# Reading an Interface One Change at a Time: A Nanobody on an Enoyl-CoA Hydratase/Isomerase Family Protein

The target is a bacterial protein of the enoyl-CoA hydratase/isomerase family, possibly one domain of it. The binder is a nanobody of 113 residues. Both are numbered sequentially along the chains shown, not by an antibody scheme.

Target sequence: MPEPDLSSPAFFVLESDGPVTTLTFNRPERRNGLNSAVLGELEELLGRIRDDRRTRALILTGSGPAFCAGAEPAAVAERAGQGDMSGGRGGPRVIGRVFDILAHLDVMTVAAVNGHAVGGGWSLALAADYCLAVPDAEFWVPEVDLGVPFRGLPSFALTHRLGPWLTKEAVILCRRFGADELRQLGVVNQVVDPDQLMVEARRIAQKYAAQPAKAANATKRDVNAVVYGPRHY

Starting design: EVQLVESGGGVVQPGGSLRLSCVASRITVSDNWMAWYRQTPGNQRDWLATIWDNGALNYADSVKGRFTVSRDNAKNTVYLQMNSLRPEDTALYYCRDVFHDYWGQGTLVTVSS

Computed backbone of the complex, before any changes:
Amino acid sequence: MPEPDLSSPAFFVLESDGPVTTLTFNRPERRNGLNSAVLGELEELLGRIRDDRRTRALILTGSGPAFCAGAEPAAVAERAGQGDMSGGRGGPRVIGRVFDILAHLDVMTVAAVNGHAVGGGWSLALAADYCLAVPDAEFWVPEVDLGVPFRGLPSFALTHRLGPWLTKEAVILCRRFGADELRQLGVVNQVVDPDQLMVEARRIAQKYAAQPAKAANATKRDVNAVVYGPRHY
Amino acid sequence: EVQLVESGGGVVQPGGSLRLSCVASRITVSDNWMAWYRQTPGNQRDWLATIWDNGALNYADSVKGRFTVSRDNAKNTVYLQMNSLRPEDTALYYCRDVFHDYWGQGTLVTVSS
């Protein structure tokens, strides 16, 4: 069967090495922020990765000094014009849909957090199955400070890791967390120096890729059912 | 380090107007999330308005229709135009670069007859 053509994306760099695919945010001049076009392309790429069936593990990382600075206000401002006024999980339906796809992908995922992970950017790291961070990475949710709510599935993921009290501090008081603190709290699996980040991310991704896919995916779905609630599979 | 300097505060009659300025250094206001807050004595600091890096705006319900945020990128300055001022608008007004978590020192607005 011919493989899908993974063309040159506008906002990402996509690279494969055997069963491991790396997806890199490539808007470093905008701190890898998420607008509607970026989120639409990410949704399409995740669909291609799912359907390609060669990818057994996915690494998500950023270029430049940030991992991802989160959703831009244009995506928030367009919510009313998109027909669904509930707003739900993390603002516009597109970011909530992308989170849901990433979190429930039948491919094991590794977030390699190379720098700041902010709002929707931290959400995408939380959707991954494993998180590595550089020592200087900071994590926070600025939405309430900016006058917008932080909604949906990322708060569920945080609450399972931090408990509800510390989660409210994180997402309502917009507390900033360092990588070492989040490792101690169980949100980050490892803190690694910048020159070792991708070496270690690939090592973990290869370990995931070596697992029997059907058993690994079924196990991931059961864990996720506890975190995100039941899904139709 | 980022520096934010607010100015334009003062004493004004109810119904009057003021324009506050926030001049930034070592950051570019059009690349960042800039927000206005105020604090009255004995109360919490209240968010008022945000101008996002792409120019989008959002406002607290308490000031919507009366206050307008704008910026002048050539002057690296964010403005808060305050119209139809009321005594309850008396407060210390702050500018913030939310991404870097830097605050100005504030400028005082007093609305009294």

All three binder loops take part in the modelled starting interface. In CDR1, Asp31 and Asn32 hydrogen-bond to the target's Arg31, while Trp33 packs on the target's Val118, Pro142 and Leu146. In CDR2, Thr50 and Asn58 hydrogen-bond to the backbone of target Leu146, Trp52 packs across Pro73, Leu146 and Val148, and Ala56 touches Pro73. Asp53 pairs with target Arg30 but lies near the like-charged Glu72. In CDR3, Arg96 forms a salt bridge with target Asp145, Val98 packs on Leu146, and Phe99 packs on Arg31, His116 and Trp140. Framework residues Tyr37 and Trp47 add contacts around Asp145, Leu146 and Gly147.

Every gain, loss or absence of effect described here is a computed estimate, as are the structures; none has been measured. Each design is compared with the parent sequence, meaning the best-ranked sequence up to that point.

## 1. p.Asp53Gln/p.Phe99Trp

With p.Asp53Gln in CDR2 and p.Phe99Trp in CDR3, predicted affinity increases, and both changes enter the parent sequence. Asp53 gives up its salt bridge with target Arg30 and its uneasy closeness to Glu72; Gln53 makes only light contact there. Trp99 keeps the contacts of Phe99 and adds the target's Ala69 and Val118. The larger aromatic surface probably suits this pocket, though the two contributions cannot be separated.

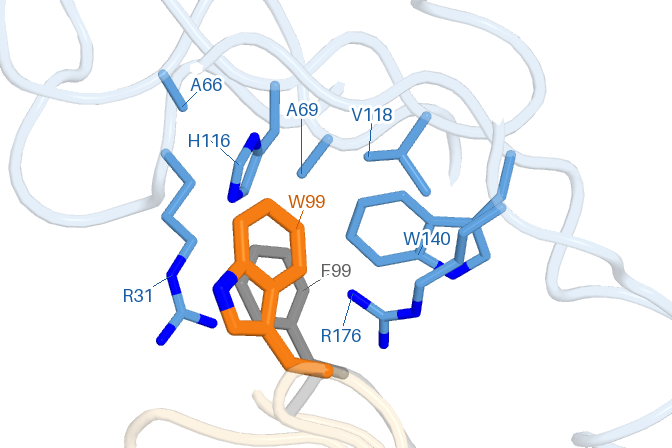
p.Phe99Trp near target Arg31, Ala66, Ala69, His116, Val118, Trp140 and Arg176, with the old side chain gray, the new one orange and the target's residues blue. Each close-up shows one of several predicted models, with close polar atoms joined by dashes; the text goes by what most predictions agree on, which may be fewer bonds.

## 2. p.Thr50Met/p.Asn58Leu

The paired CDR2 changes p.Thr50Met and p.Asn58Leu decrease predicted affinity sharply, so the parent sequence stands. Thr50 and Asn58 both hydrogen-bond to the backbone of target Leu146, and Asn58 also reaches that of Gly147. The new design has no reliably modelled placement. Met and Leu side chains cannot form these hydrogen bonds, which is a likely reason for the loss.

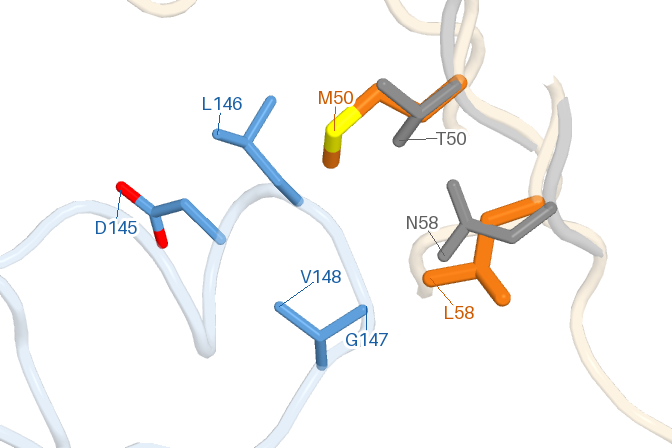
p.Asn58Leu and p.Thr50Met, laid onto the earlier design's pose, near target Asp145, Leu146, Gly147 and Val148.

## 3. p.Ala56Val/p.Leu57Arg

Here p.Ala56Val and p.Leu57Arg, neighbours in CDR2, together increase predicted affinity and are carried forward. Val56 still packs on target Pro73, as Ala56 does. Leu57 has no lasting contact with the target, and Arg57 only grazes Met85. Val offers proline a somewhat larger nonpolar surface, which may help, but the contacts change too little to explain the gain or assign it to either residue.

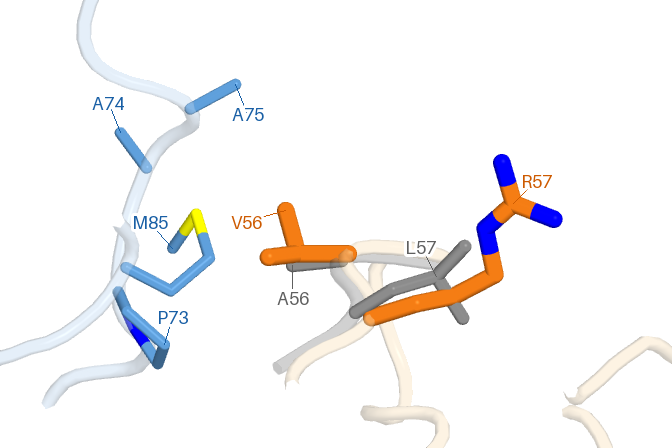
p.Ala56Val and p.Leu57Arg near target Pro73, Ala74, Ala75 and Met85.

## 4. p.Thr50Trp/p.Arg96His

Combining p.Thr50Trp in CDR2 with p.Arg96His in CDR3 brings a large decrease in predicted affinity, and neither change is kept. In the parent sequence, Thr50 hydrogen-bonds to the backbone of target Leu146 and packs on that residue, while Arg96 holds a salt bridge with Asp145. No dependable pose emerges for the new pair. Trp is far bulkier than Thr, and His is a less dependable positive charge than Arg; either could contribute.

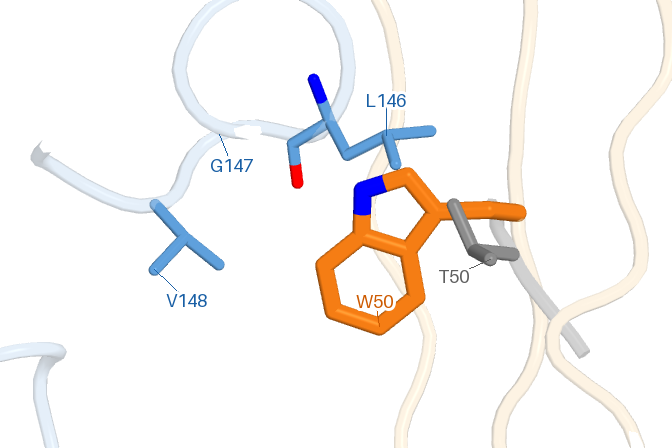
p.Thr50Trp near target Leu146, Gly147 and Val148.

## 5. p.Val56Tyr/p.Val98Leu

For p.Val56Tyr in CDR2 and p.Val98Leu in CDR3, predicted affinity falls a long way, leaving the parent sequence unchanged. The substituted positions themselves look intact: Tyr56 still packs on target Pro73, and Leu98 keeps its contact with Leu146 and its backbone hydrogen bond to Arg176, while adding Asp145. The losses lie nearby, where Thr50 lets go of Leu146 and Trp52 of Glu72. The larger side chains may disturb these neighbours, but which one matters is unresolved.

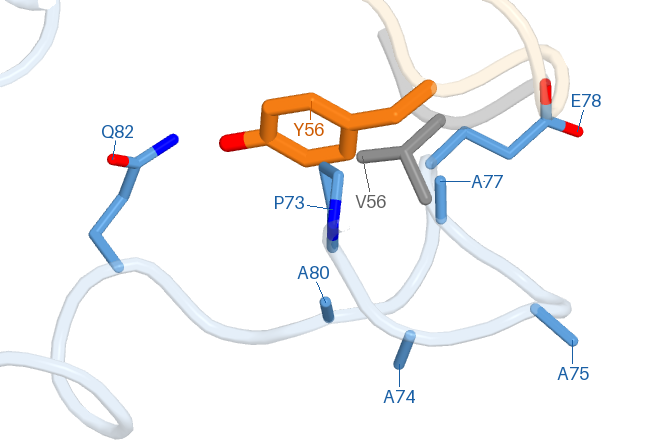
p.Val56Tyr near target Pro73, Ala74, Ala75, Ala77, Glu78, Ala80 and Gln82.

## 6. p.Trp52Phe/p.Trp99Phe

Two tryptophans become phenylalanines in p.Trp52Phe/p.Trp99Phe, and predicted affinity decreases greatly; both tryptophans stay. Phe52 keeps target Pro73 and Leu146 but loses Glu72 and Val148. Phe99 retains Arg31, Val118, Trp140 and the backbone hydrogen bond to Arg176, yet gives up Ala66, Ala69 and His116. Asn58 also loses its hydrogen bond to the backbone of Leu146. The smaller aromatic rings probably cover too little surface, though the two effects remain entangled.

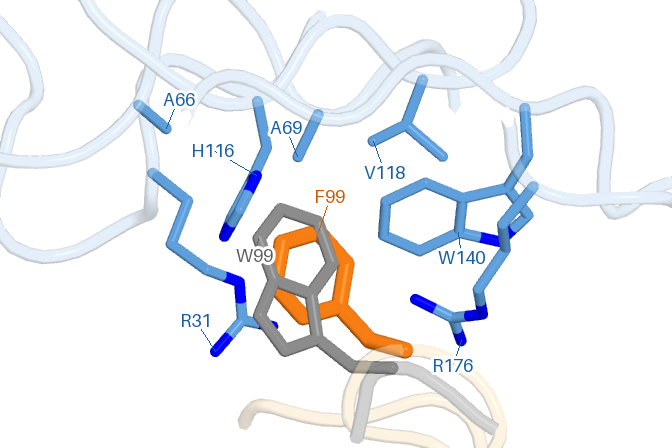
p.Trp99Phe near target Arg31, Ala66, Ala69, His116, Val118, Trp140 and Arg176.

## 7. p.Trp33Tyr/p.Val98Ile

The design p.Trp33Tyr/p.Val98Ile, spanning CDR1 and CDR3, shows a steep decrease in predicted affinity and is set aside. Trp33 in the parent sequence hydrogen-bonds to target Glu72 and packs on Val118, Pro142 and Leu146; Val98 packs on Leu146 and uses its backbone to hydrogen-bond to Arg176. The modelled placement of the new side chains is unreliable. Tyr has a smaller aromatic surface than Trp, a plausible cause, but the effect of Ile98 is not isolated.

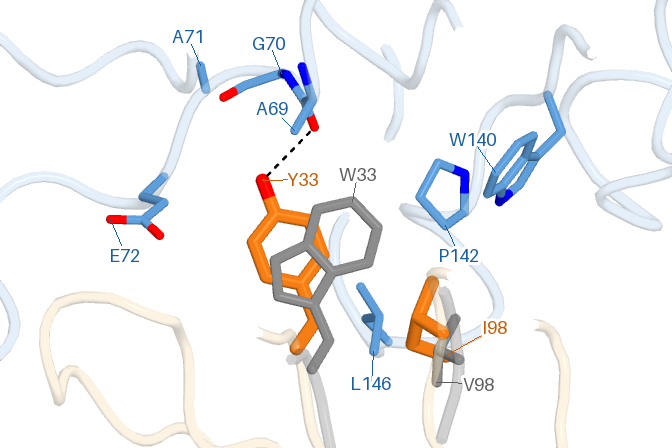
p.Trp33Tyr and p.Val98Ile near target Ala69, Gly70, Ala71, Glu72, Trp140, Pro142 and Leu146.

## 8. p.Thr50Ser/p.Trp52Glu

When p.Thr50Ser and p.Trp52Glu are made together in CDR2, predicted affinity decreases by a large margin, and the parent sequence persists. Trp52 spans target Glu72, Pro73, Leu146 and Val148, beside Thr50 on Leu146. The changed design lacks a trustworthy pose. Glu52 would replace a broad aromatic surface with a negative charge near Glu72, a probable liability; what Ser50 contributes is unclear.

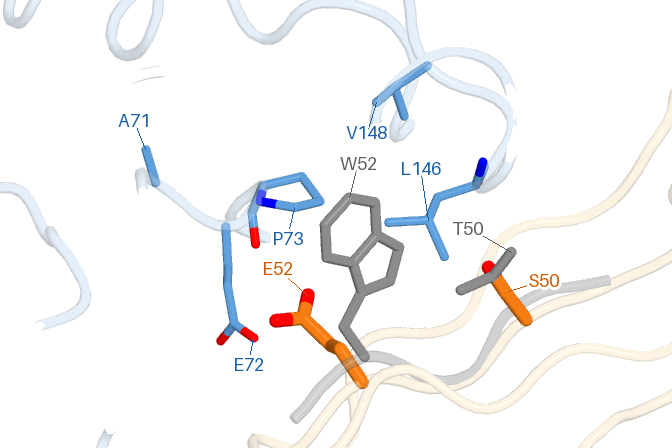
p.Trp52Glu and p.Thr50Ser, laid onto the earlier design's pose, near target Ala71, Glu72, Pro73, Leu146 and Val148.

## 9. p.Asn58Arg/p.Arg96Asp

A charge is added by p.Asn58Arg in CDR2 and another reversed by p.Arg96Asp in CDR3; predicted affinity drops heavily, and both changes are dropped. Asn58 packs on target Met85 and hydrogen-bonds to the backbone of Leu146 and Gly147, while Arg96 pairs with Asp145. The model gives no firm placement for the replacements. Asp96 would set like charge against Asp145, the clearest likely problem, though Arg58 may also fit poorly.

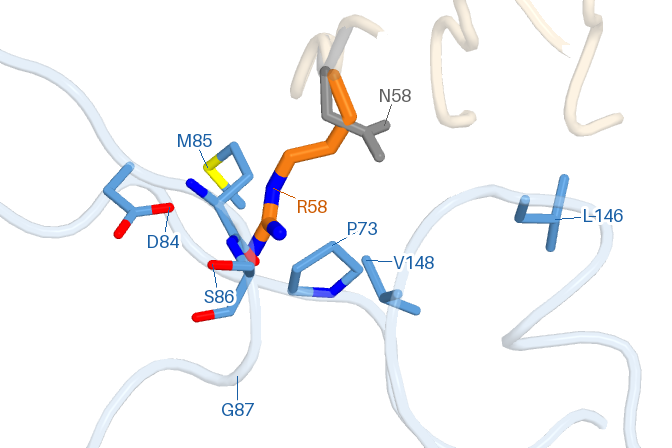
p.Asn58Arg, laid onto the earlier design's pose, near target Pro73, Asp84, Met85, Ser86, Gly87, Leu146 and Val148.

## 10. p.Gln53Thr

On its own, p.Gln53Thr in CDR2 increases predicted affinity and joins the parent sequence. The backbone of residue 53 already hydrogen-bonds to target Glu72. Thr53 keeps that bond, adds a second through its side chain, and packs on Glu72 as well. A compact side chain with a hydroxyl group seems to suit this acidic neighbour, and as a single change it takes the credit.

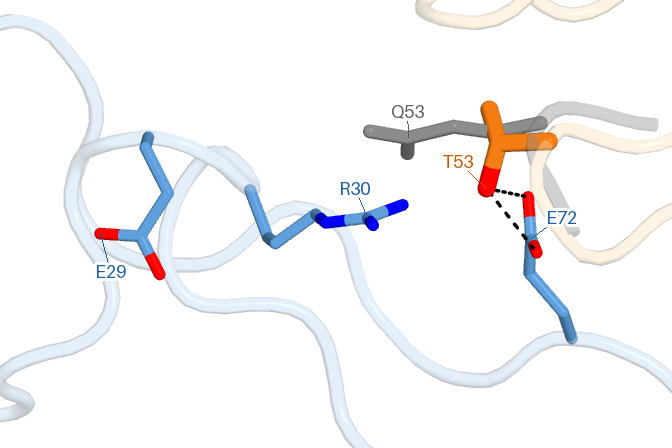
p.Gln53Thr near target Glu29, Arg30 and Glu72.

## 11. p.Thr53Ala/p.Tyr59Phe

Both changes in p.Thr53Ala/p.Tyr59Phe remove a hydroxyl group from CDR2. Predicted affinity decreases, less severely than in many designs here, and Thr53 and Tyr59 remain. Ala53 preserves the backbone hydrogen bond to target Glu72 but loses the side-chain bond and the packing. Tyr59 has no lasting contact with the target, and Phe59 merely brushes Gln82. The missing Thr53 hydroxyl is therefore the likelier cause, without being proven.

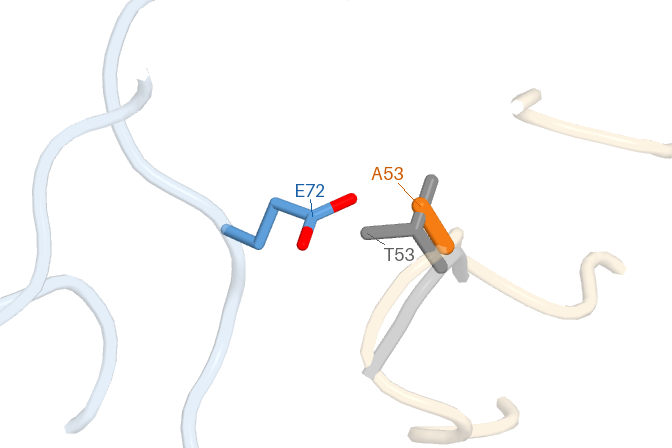
p.Thr53Ala near target Glu72.

## 12. p.Asn32Lys

The single CDR1 change p.Asn32Lys causes a large decrease in predicted affinity, so Asn32 stays. Asn32 hydrogen-bonds to target Arg31; Lys32 instead places a second positive charge beside it. Repulsion between the two is the natural inference. Trp99 also loses its contact with Ala66, so the disturbance may reach CDR3.

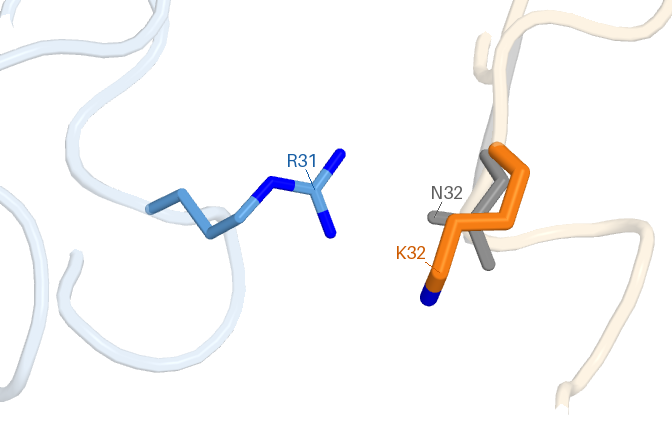
p.Asn32Lys near target Arg31.

## 13. p.Thr50His

Changed alone, p.Thr50His in CDR2 lowers predicted affinity dramatically, and the parent sequence keeps Thr50. That residue packs on target Leu146 and hydrogen-bonds to its backbone; with His50, no pose can be trusted. His is polar, so polarity alone is evidently not enough. Its larger ring may simply not fit where Thr does.

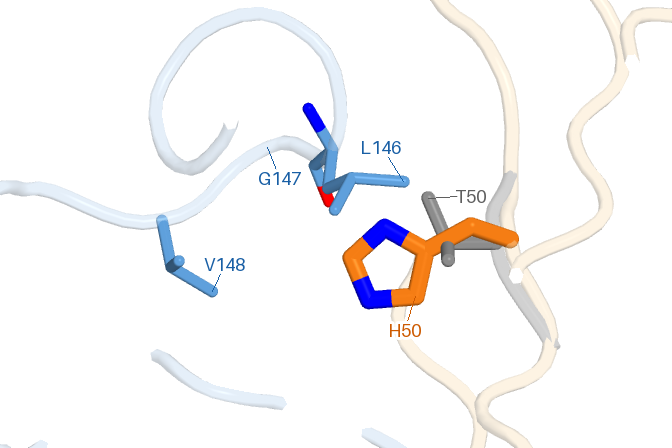
p.Thr50His, laid onto the earlier design's pose, near target Leu146, Gly147 and Val148.

## 14. p.Arg96Gly

In CDR3, p.Arg96Gly by itself produces a large decrease in predicted affinity and is not adopted. Arg96 forms a salt bridge with target Asp145. Gly96 has no side chain to replace it, and the modelled pose becomes uncertain. Losing the positive charge opposite Asp145 is the simplest explanation.

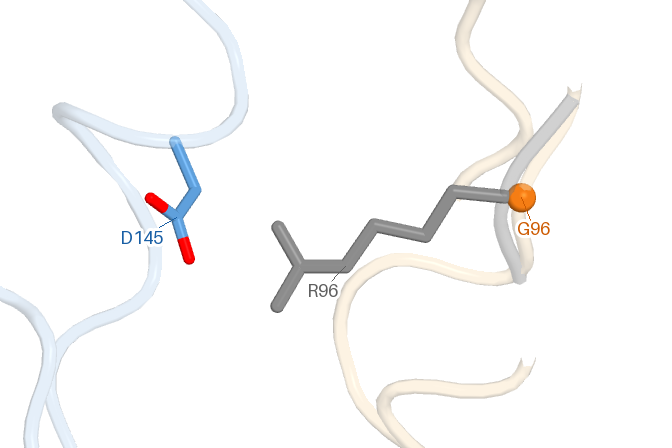
p.Arg96Gly, laid onto the earlier design's pose, near target Asp145.

## 15. p.Thr53Asn/p.Val98Ile

Pairing p.Thr53Asn in CDR2 with p.Val98Ile in CDR3 decreases predicted affinity strongly, and the parent sequence holds. Ile98 keeps Val98's packing on target Leu146 and its backbone hydrogen bond to Arg176. Asn53, however, loses every contact with Glu72 and only skims Arg30; Trp33, Trp52 and Asn54 lose contacts with Glu72 too. Asn is polar like Thr but larger, and may sit less well here, though Ile98 is not cleared.

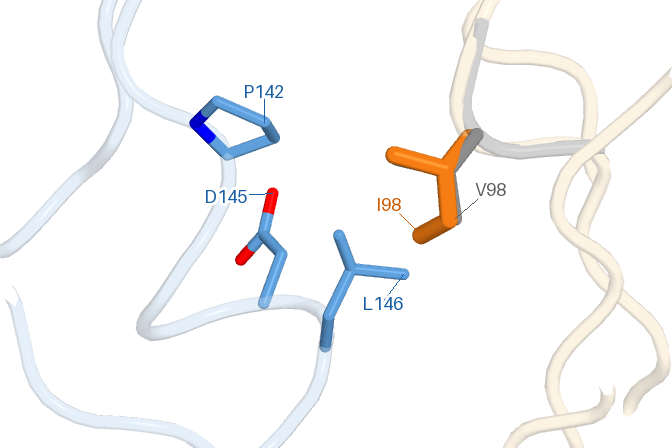
p.Val98Ile near target Pro142, Asp145 and Leu146.

## 16. p.Val56Phe/p.Trp99Gln

Given p.Val56Phe in CDR2 and p.Trp99Gln in CDR3, predicted affinity decreases severely; neither replacement is retained. Val56 packs on target Pro73, while Trp99 covers Arg31, Ala66, Ala69, His116, Val118 and Trp140. The new design settles into no convincing pose. Gln99 lacks the aromatic surface this pocket appears to favor, a likely cause, but Phe56 could add to the loss.

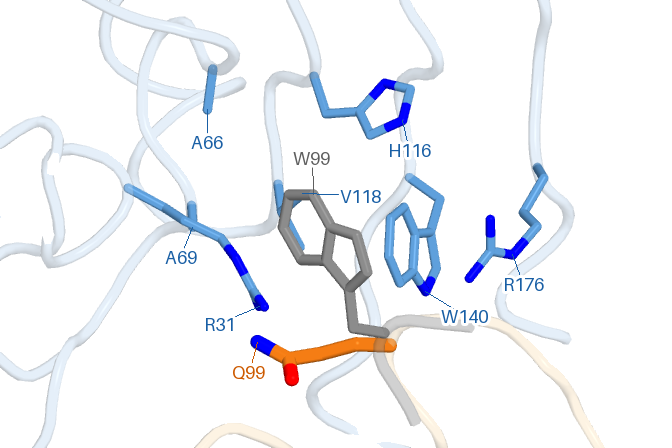
p.Trp99Gln near target Arg31, Ala66, Ala69, His116, Val118, Trp140 and Arg176.

## 17. p.Thr53Ile/p.Val98Gly

With p.Thr53Ile in CDR2 and p.Val98Gly in CDR3, predicted affinity again decreases greatly, and the parent sequence is unaltered. Thr53 bonds to and packs on target Glu72; Val98 packs on Leu146. No secure placement is modelled for their replacements. Ile53 cannot hydrogen-bond through its side chain, and Gly98 offers no side chain for packing, so both may contribute.

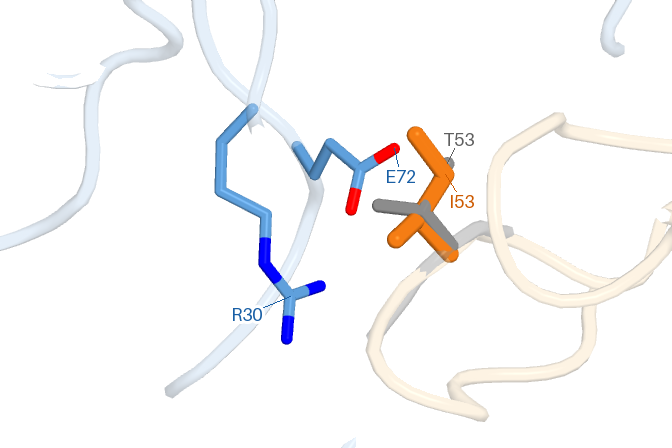
p.Thr53Ile, laid onto the earlier design's pose, near target Arg30 and Glu72.

## The final design

The best design overall is the parent sequence left by the tenth design. It differs from the start by p.Asp53Thr/p.Ala56Val/p.Leu57Arg/p.Phe99Trp, and its predicted affinity is far higher.

Final design: EVQLVESGGGVVQPGGSLRLSCVASRITVSDNWMAWYRQTPGNQRDWLATIWTNGVRNYADSVKGRFTVSRDNAKNTVYLQMNSLRPEDTALYYCRDVWHDYWGQGTLVTVSS

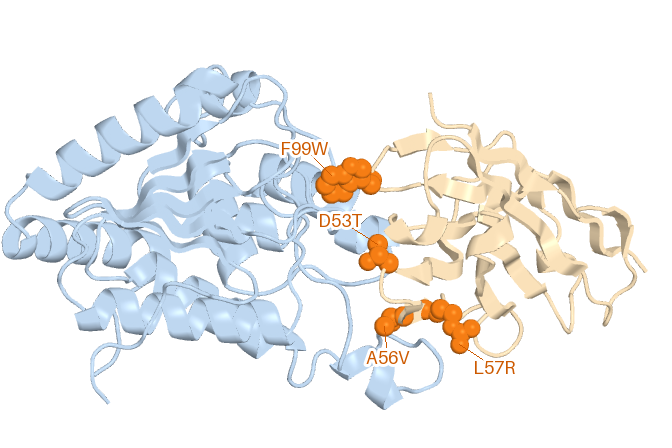
The whole final complex, with the target pale blue, the binder pale orange and the side chains that differ from the start as orange spheres.

## What this target wants from a binder

The predictions favor a small, hydroxyl-bearing residue at two CDR2 positions. Thr50 serves target Leu146, and His there fails alone. Thr53 serves Glu72 and improves on Gln when changed alone; Ala, Asn and Ile fare worse in combinations.

They also favor matching charge. Arg96 should stay positive opposite target Asp145, since Gly alone is costly. Asn32 should stay neutral beside Arg31, since Lys alone is costly.

Broad aromatic surfaces appear valuable at Trp33, Trp52 and Trp99, the last filling the pocket around target Arg31, His116 and Trp140. Asn58 seems best left polar and modest in size for the backbone of Leu146. These positions were changed only in pairs, so the lessons are less certain.

At position 56, Val beside target Pro73 belongs to an improved pair, while Tyr and Phe appear only in weakened ones. Val98 is safest unchanged: Leu, Ile and Gly all accompany large losses, but none was tested alone. Arg57 arrives with Val56, and its own value remains unknown.